The binder covered a largely hydrophobic stretch of strands and adjoining loops, edged by polar and charged side chains, on a CheW-like domain-containing protein from Saccharospirillaceae.

Target sequence: MAELTPVQLLRDMARRCHAQAAELPEGTDMEAAWHGIGFRLGEQSLVVAMSEVSEILQAPATTRLPNVQPWVLGVANVRGRLIPLVDLSRFFGFSEARHPRSGQPVLVMEQGEQTEGLLVDALDGVQHFDDADFNPATPDVDERLKPFIRGQYQRDQRHWALISLTALYADRRFQEVALS

Starting 72-residue minibinder: SELTPKELLEVFKASGGSFDEFIVRIYEVFVKKNPRKSLSALVRQINENFEFDPDDPDIRGQIKLKKYRLSQ

The two are predicted to dock like this:
């Protein structure tokens, strides 16, 4: 099957969410579906709440910056607005310079008046979970991910670690990009 | 401390319309004044004062400004 472009993926996600809402006009109860975006960093399967992602892009051309941490890709002009871009696999130490950047998905998050683009290794599309599939225990993931993990979702023998991008954005290491 | 609109404009003019040169120069000025501030903080300041042309993207950063509010 052909993979969706980032724009097609975002459109497809919106359609599926609306269709599910229409099928549950009342009585969406405590087991109501949770929606997120599945993605991978290295071998780690992650999911993030859809509310934490404002859009998905294909990795745009970037301007590199001098004397920054190696996980900082630089700054991109996205439809006339500048967005800083970072490589999450490099930030967590799962990848070095071997990681291709062209065409890879970027999750855009908005925190207040600030915007950040997060390059990830692959998208696994929209994920739908019931609250009953949630386990608040920290899953077996790389130690470097654990401060940002809020639990895991399990469905049939598949597992996703729930990551908080809000927690990631608040991390001092993530914010301080300059090499001294 | 925030970059002033005058500083932003001076760096922009010195960059000769090159997007890459502008970004590198403004980052160097910013980090000297704000070594612990985030890149997002810099980018916010630029977006508040400049718009870049989305319809004629410069492969190497020629910029067509639609609008800015810097004092001359």

All structures and binding changes here were computed, with nothing measured at the bench. Each mutant was built on and compared with the best design so far, called the parent.

## Mutant 1: Y27Q and R36E

Here's what Y27Q with R36E did to this binder: it sharply lowered predicted affinity. On helix 2, Tyr27 had rested against the target's Leu65, Pro66 and Val68, whereas glutamine reached only Pro66. The loop substitution removed a positive charge near target Arg172 but left Glu36 grazing the target's acidic Glu176. Lost aromatic packing is a plausible cause, though the two substitutions were never separated.

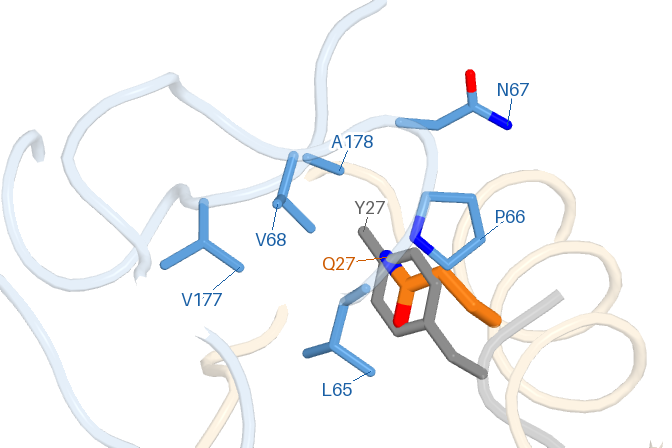
Y27Q beside target Leu65, Pro66 and Val68, with the old side chain gray, the new one orange and target residues blue. Each close-up shows one of several predicted models, with close polar atoms joined by dashes; the text follows the consensus of the predictions, so the two can differ.

## Mutant 2: N47W

After N47W, the binder was predicted to bind more loosely. Asn47, on helix 3, had touched target Leu82 and hydrogen-bonded to its backbone. Tryptophan leaned on target Arg81 instead, and its bulk apparently could not replace that bond.

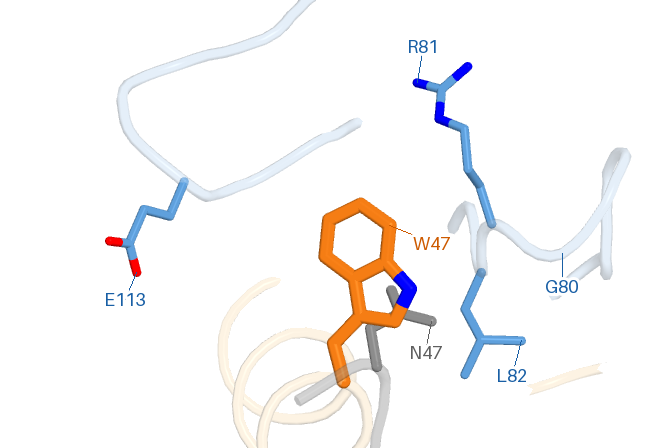
N47W with target Gly80, Arg81 and Leu82.

## Mutant 3: F19W

With F19W, predicted binding fell below the parent's. This helix 2 position kept target Leu82, reached Asn77 and gained a hydrogen bond to Thr63, but binder Val43 lost target Val75. The larger ring may have disturbed the packing nearby.

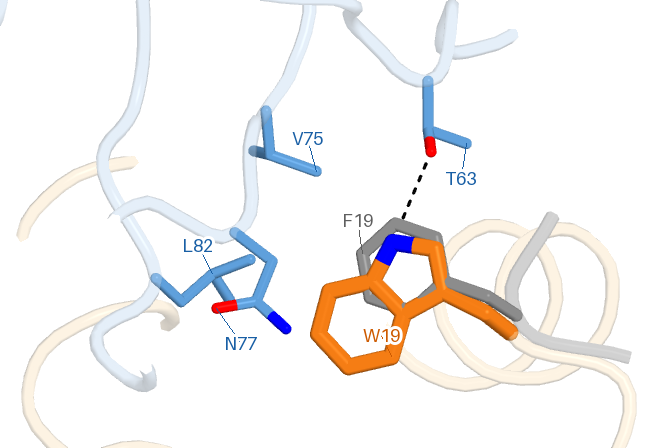
F19W among target Thr63, Val75, Asn77 and Leu82.

## Mutant 4: I59L

I59L raised predicted affinity. The loop isoleucine had no consistent partner, while leucine settled against target Asn77. Helix 2 contacts shifted too: binder Asp20 and Ile23 left target Thr63, and binder Phe19, Ile23 and Val31 picked up target Val75, Leu65 and Ala178, respectively. That added hydrophobic contact may explain the gain. This mutant became the parent.

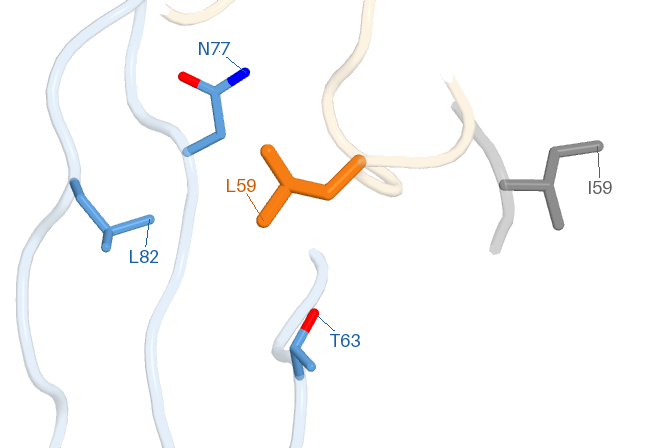
I59L near target Thr63, Asn77 and Leu82, with the old binder laid onto the new pose.

## Mutant 5: L39E and L59D

After L39E and L59D, the binder was expected to bind far more loosely. Leu39, on helix 3, had sat against target Leu65 and Pro84, and binder Leu59 against target Asn77. The mutant could not be placed reliably, so its contacts are unknown. Burying carboxylates where leucines had fitted was probably costly, though neither can be blamed alone.

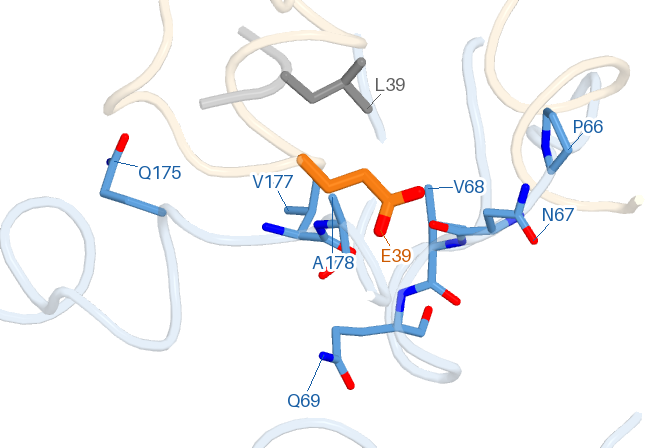
L39E laid onto the earlier design's pose, near target Pro66, Val68 and Val177.

## Mutant 6: S38A

With S38A, the binder ranked alongside the parent in predicted binding. Alanine in this loop still touched target Gln175 but lacked serine's hydrogen bond to it, suggesting that the bond contributed little. The parent kept Ser38.

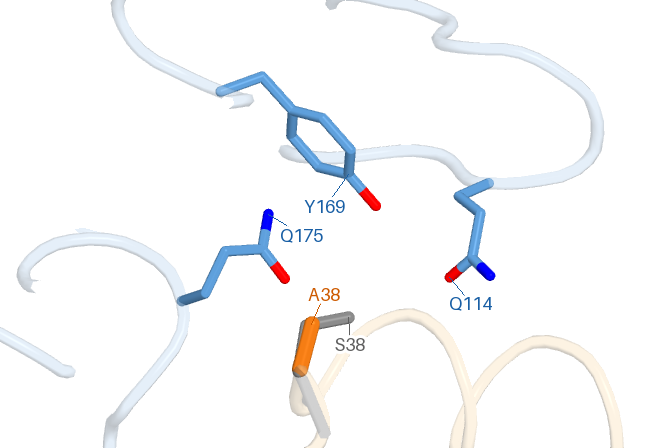
S38A with target Gln114, Tyr169 and Gln175.

## Mutant 7: R44H and P57N

Together, R44H and P57N lowered modelled affinity. Arg44, on helix 3, had formed a salt bridge with target Glu113, which histidine replaced with hydrogen bonds. In the loop, Asn57 lost proline's faint contact with target Ala61 and Asn77. Helix 2 also returned to target Thr63, giving up contacts with Val75 and Leu65. Either the missing charge pair or the altered loop could have been responsible.

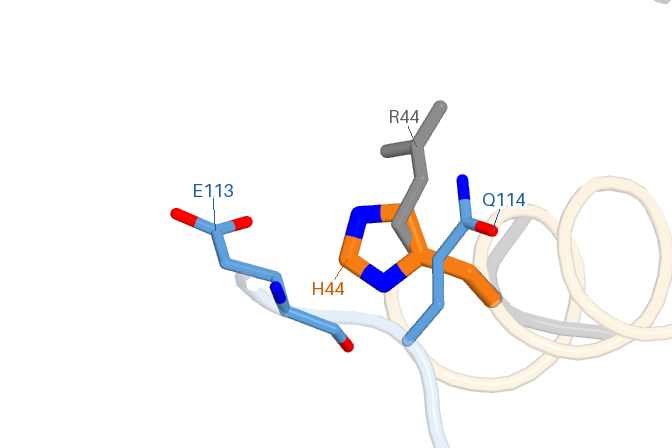
R44H beside target Glu113 and Gln114.

## Mutant 8: V11A and D20K

After V11A and D20K, the binder was predicted to bind tighter. Position 11, on helix 1, had no lasting target contact either way. On helix 2, Asp20 had only brushed target Thr63, while the longer lysine packed against it. That makes Lys20 the more obvious contributor, but it was not tested alone. Both substitutions were carried forward.

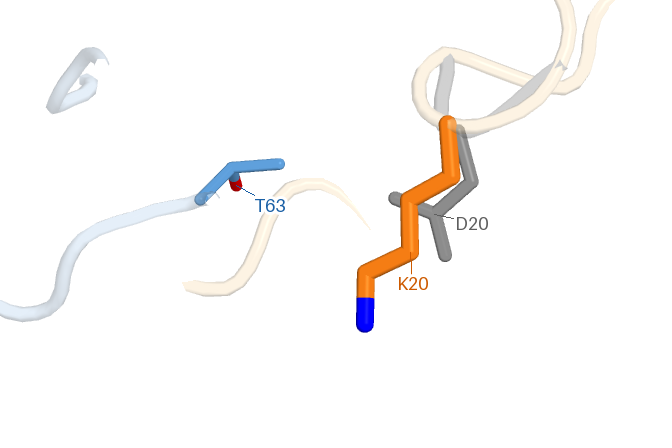
D20K next to target Thr63.

## Mutant 9: A41Q and F52I

With A41Q and F52I, predicted binding rose above the parent's. Position 41, on helix 3, skimmed target Gln114 before and after. In the loop, Phe52 had touched target Gly80 and Leu82, and isoleucine kept Leu82 while exchanging Gly80 for Asn77. A compact, branched side chain may fit this strand surface better than a ring. Both substitutions joined the parent.

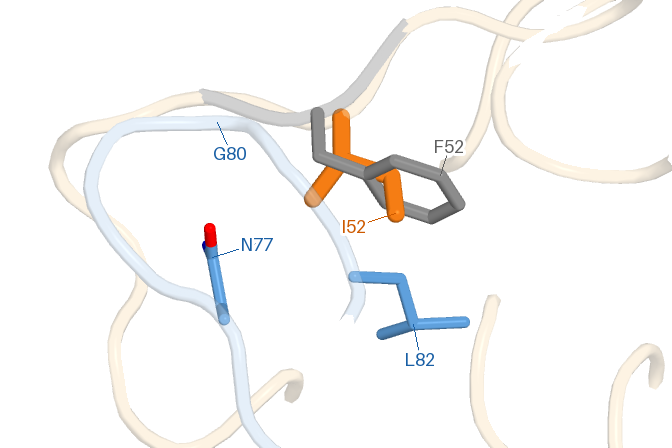
F52I with target Asn77, Gly80 and Leu82.

## Mutant 10: F12Y and I52F

Here's what F12Y plus I52F did: it reduced predicted affinity. Position 12, on helix 1, had no regular target partner with either ring. The restored Phe52 moved from target Asn77 back to Gly80, and binder Tyr27 and Ser38 lost hydrogen bonds to the target backbone at Asn67 and Gln175, respectively. That pointed toward the reversion as the cause.

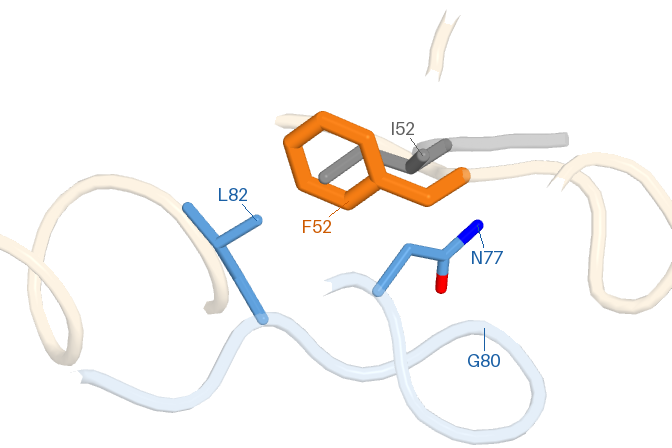
I52F beside target Asn77, Gly80 and Leu82.

## Mutant 11: I52F

After I52F alone, the binder was expected to bind more loosely. The same switch from target Asn77 to Gly80 appeared, and the same hydrogen bonds disappeared. This isolated position 52: isoleucine was favored over phenylalanine, perhaps because it let distant parts of the interface seat better.

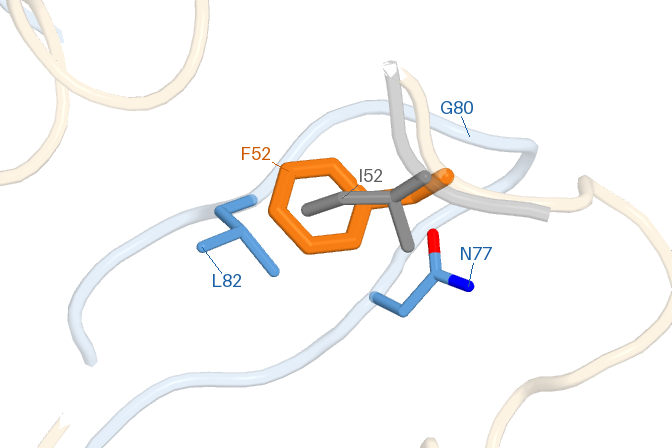
I52F and target residues Asn77, Gly80 and Leu82.

## Mutant 12: L9K and I52F

With L9K and I52F, the binder ranked below the parent in modelled binding. Neither Leu9 nor Lys9, on helix 1, engaged the target consistently. Phe52 again traded target Asn77 for Gly80, while binder Tyr27 lost target Leu65 and its bond to Asn67. The reversion could account for the drop without any effect from Lys9.

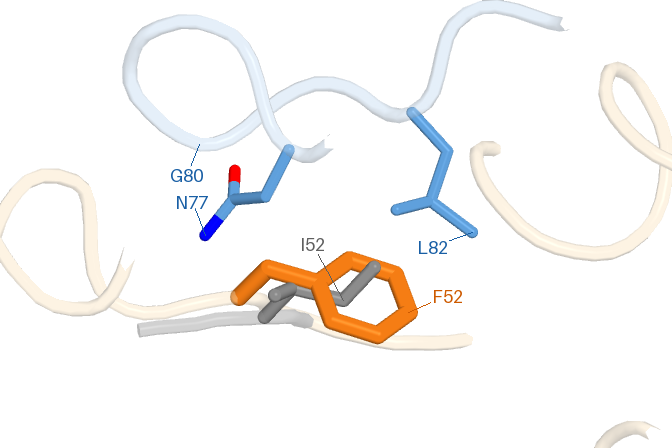
I52F near target Asn77, Gly80 and Leu82.

## Mutant 13: Q41A

Q41A left predicted affinity about unchanged. Both side chains only grazed target Gln114, and binder Tyr27 lost contact with target Leu65 at no evident cost. This suggested that F52I had supplied the gain in mutant 9. Gln41 stayed in the parent.

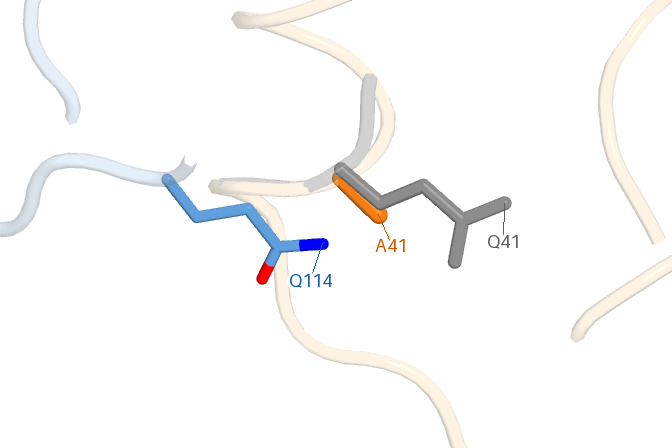
Q41A next to target Gln114.

## Mutant 14: S18H and I52F

After S18H and I52F, the binder was predicted to hold on more loosely. Loop position 18 had no stable target contact as serine or histidine. Phe52 left target Asn77 for Gly80, and the bonds to target Asn67 and Gln175 were lost just as with I52F alone, so histidine appeared to offer no compensation.

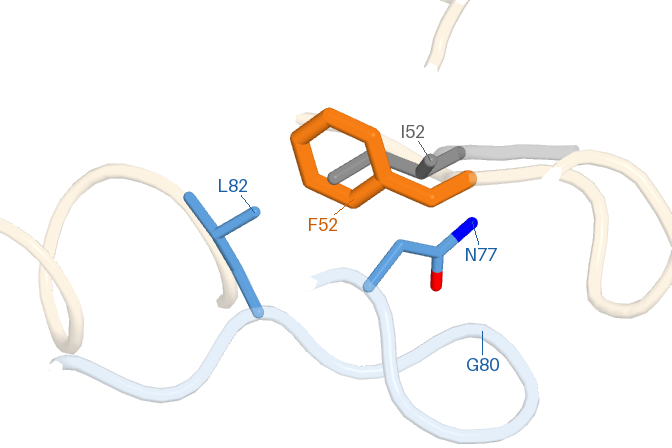
I52F shown with target Asn77, Gly80 and Leu82.

## Mutant 15: F19A and D58H

With F19A and D58H, computed binding was about level with the parent's. Ala19 gave up the ring's contacts with target Val75 and Leu82. In the loop, His58 rested on target Ala61, which aspartate had only brushed, and binder Ile23 moved from target Leu65 to Leu82. These new contacts may have offset the loss, or Phe19 may have mattered less than it appeared to. Neither substitution was kept.

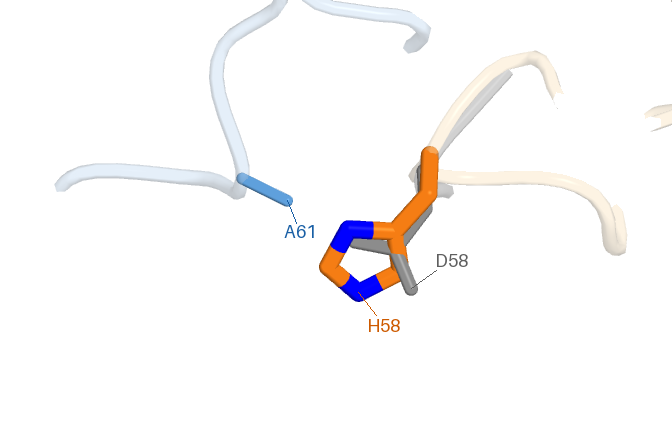
D58H beside target Ala61.

## The resulting design

The best design was mutant 9, carrying V11A, D20K, A41Q, F52I and I59L. It was predicted to bind far better than the starting design, with a confidently modelled interface.

Final sequence: SELTPKELLEAFKASGGSFKEFIVRIYEVFVKKNPRKSLSQLVRQINENFEIDPDDPDLRGQIKLKKYRLSQ

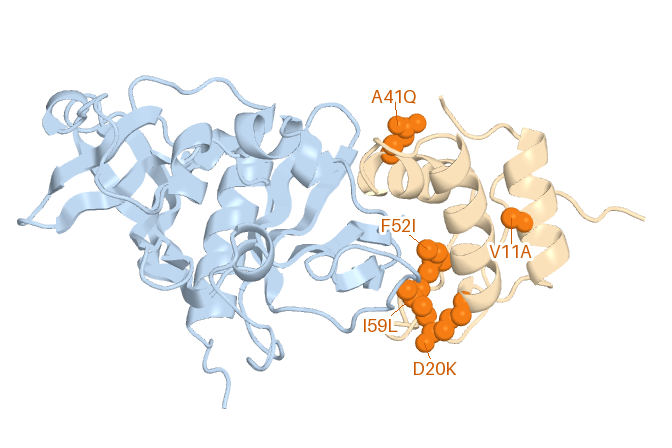
The whole final complex, with the target pale blue, the binder pale orange and side chains that differ from the start as orange spheres.

The predictions favored hydrophobic cover over the target's Leu65, Pro66, Val68, Leu82 and Pro84, supplied by binder Ile23, Val24, Tyr27, Leu39, Val43 and Ile46. Beside target Asn77, they preferred aliphatic loop residues, specifically Ile52 and Leu59. The favored polar partners were binder Asn47, bonding to the backbone of target Leu82, and, less certainly, binder Arg44 opposite target Glu113 and binder Lys20 near target Thr63. Binder positions 38 and 41 tolerated alanine.

They argued against tryptophan at binder positions 19 and 47 and phenylalanine at 52. The largest predicted losses came from paired substitutions that put polar or acidic side chains at binder position 27, or at 39 and 59, so those sites are best kept aromatic and aliphatic, respectively.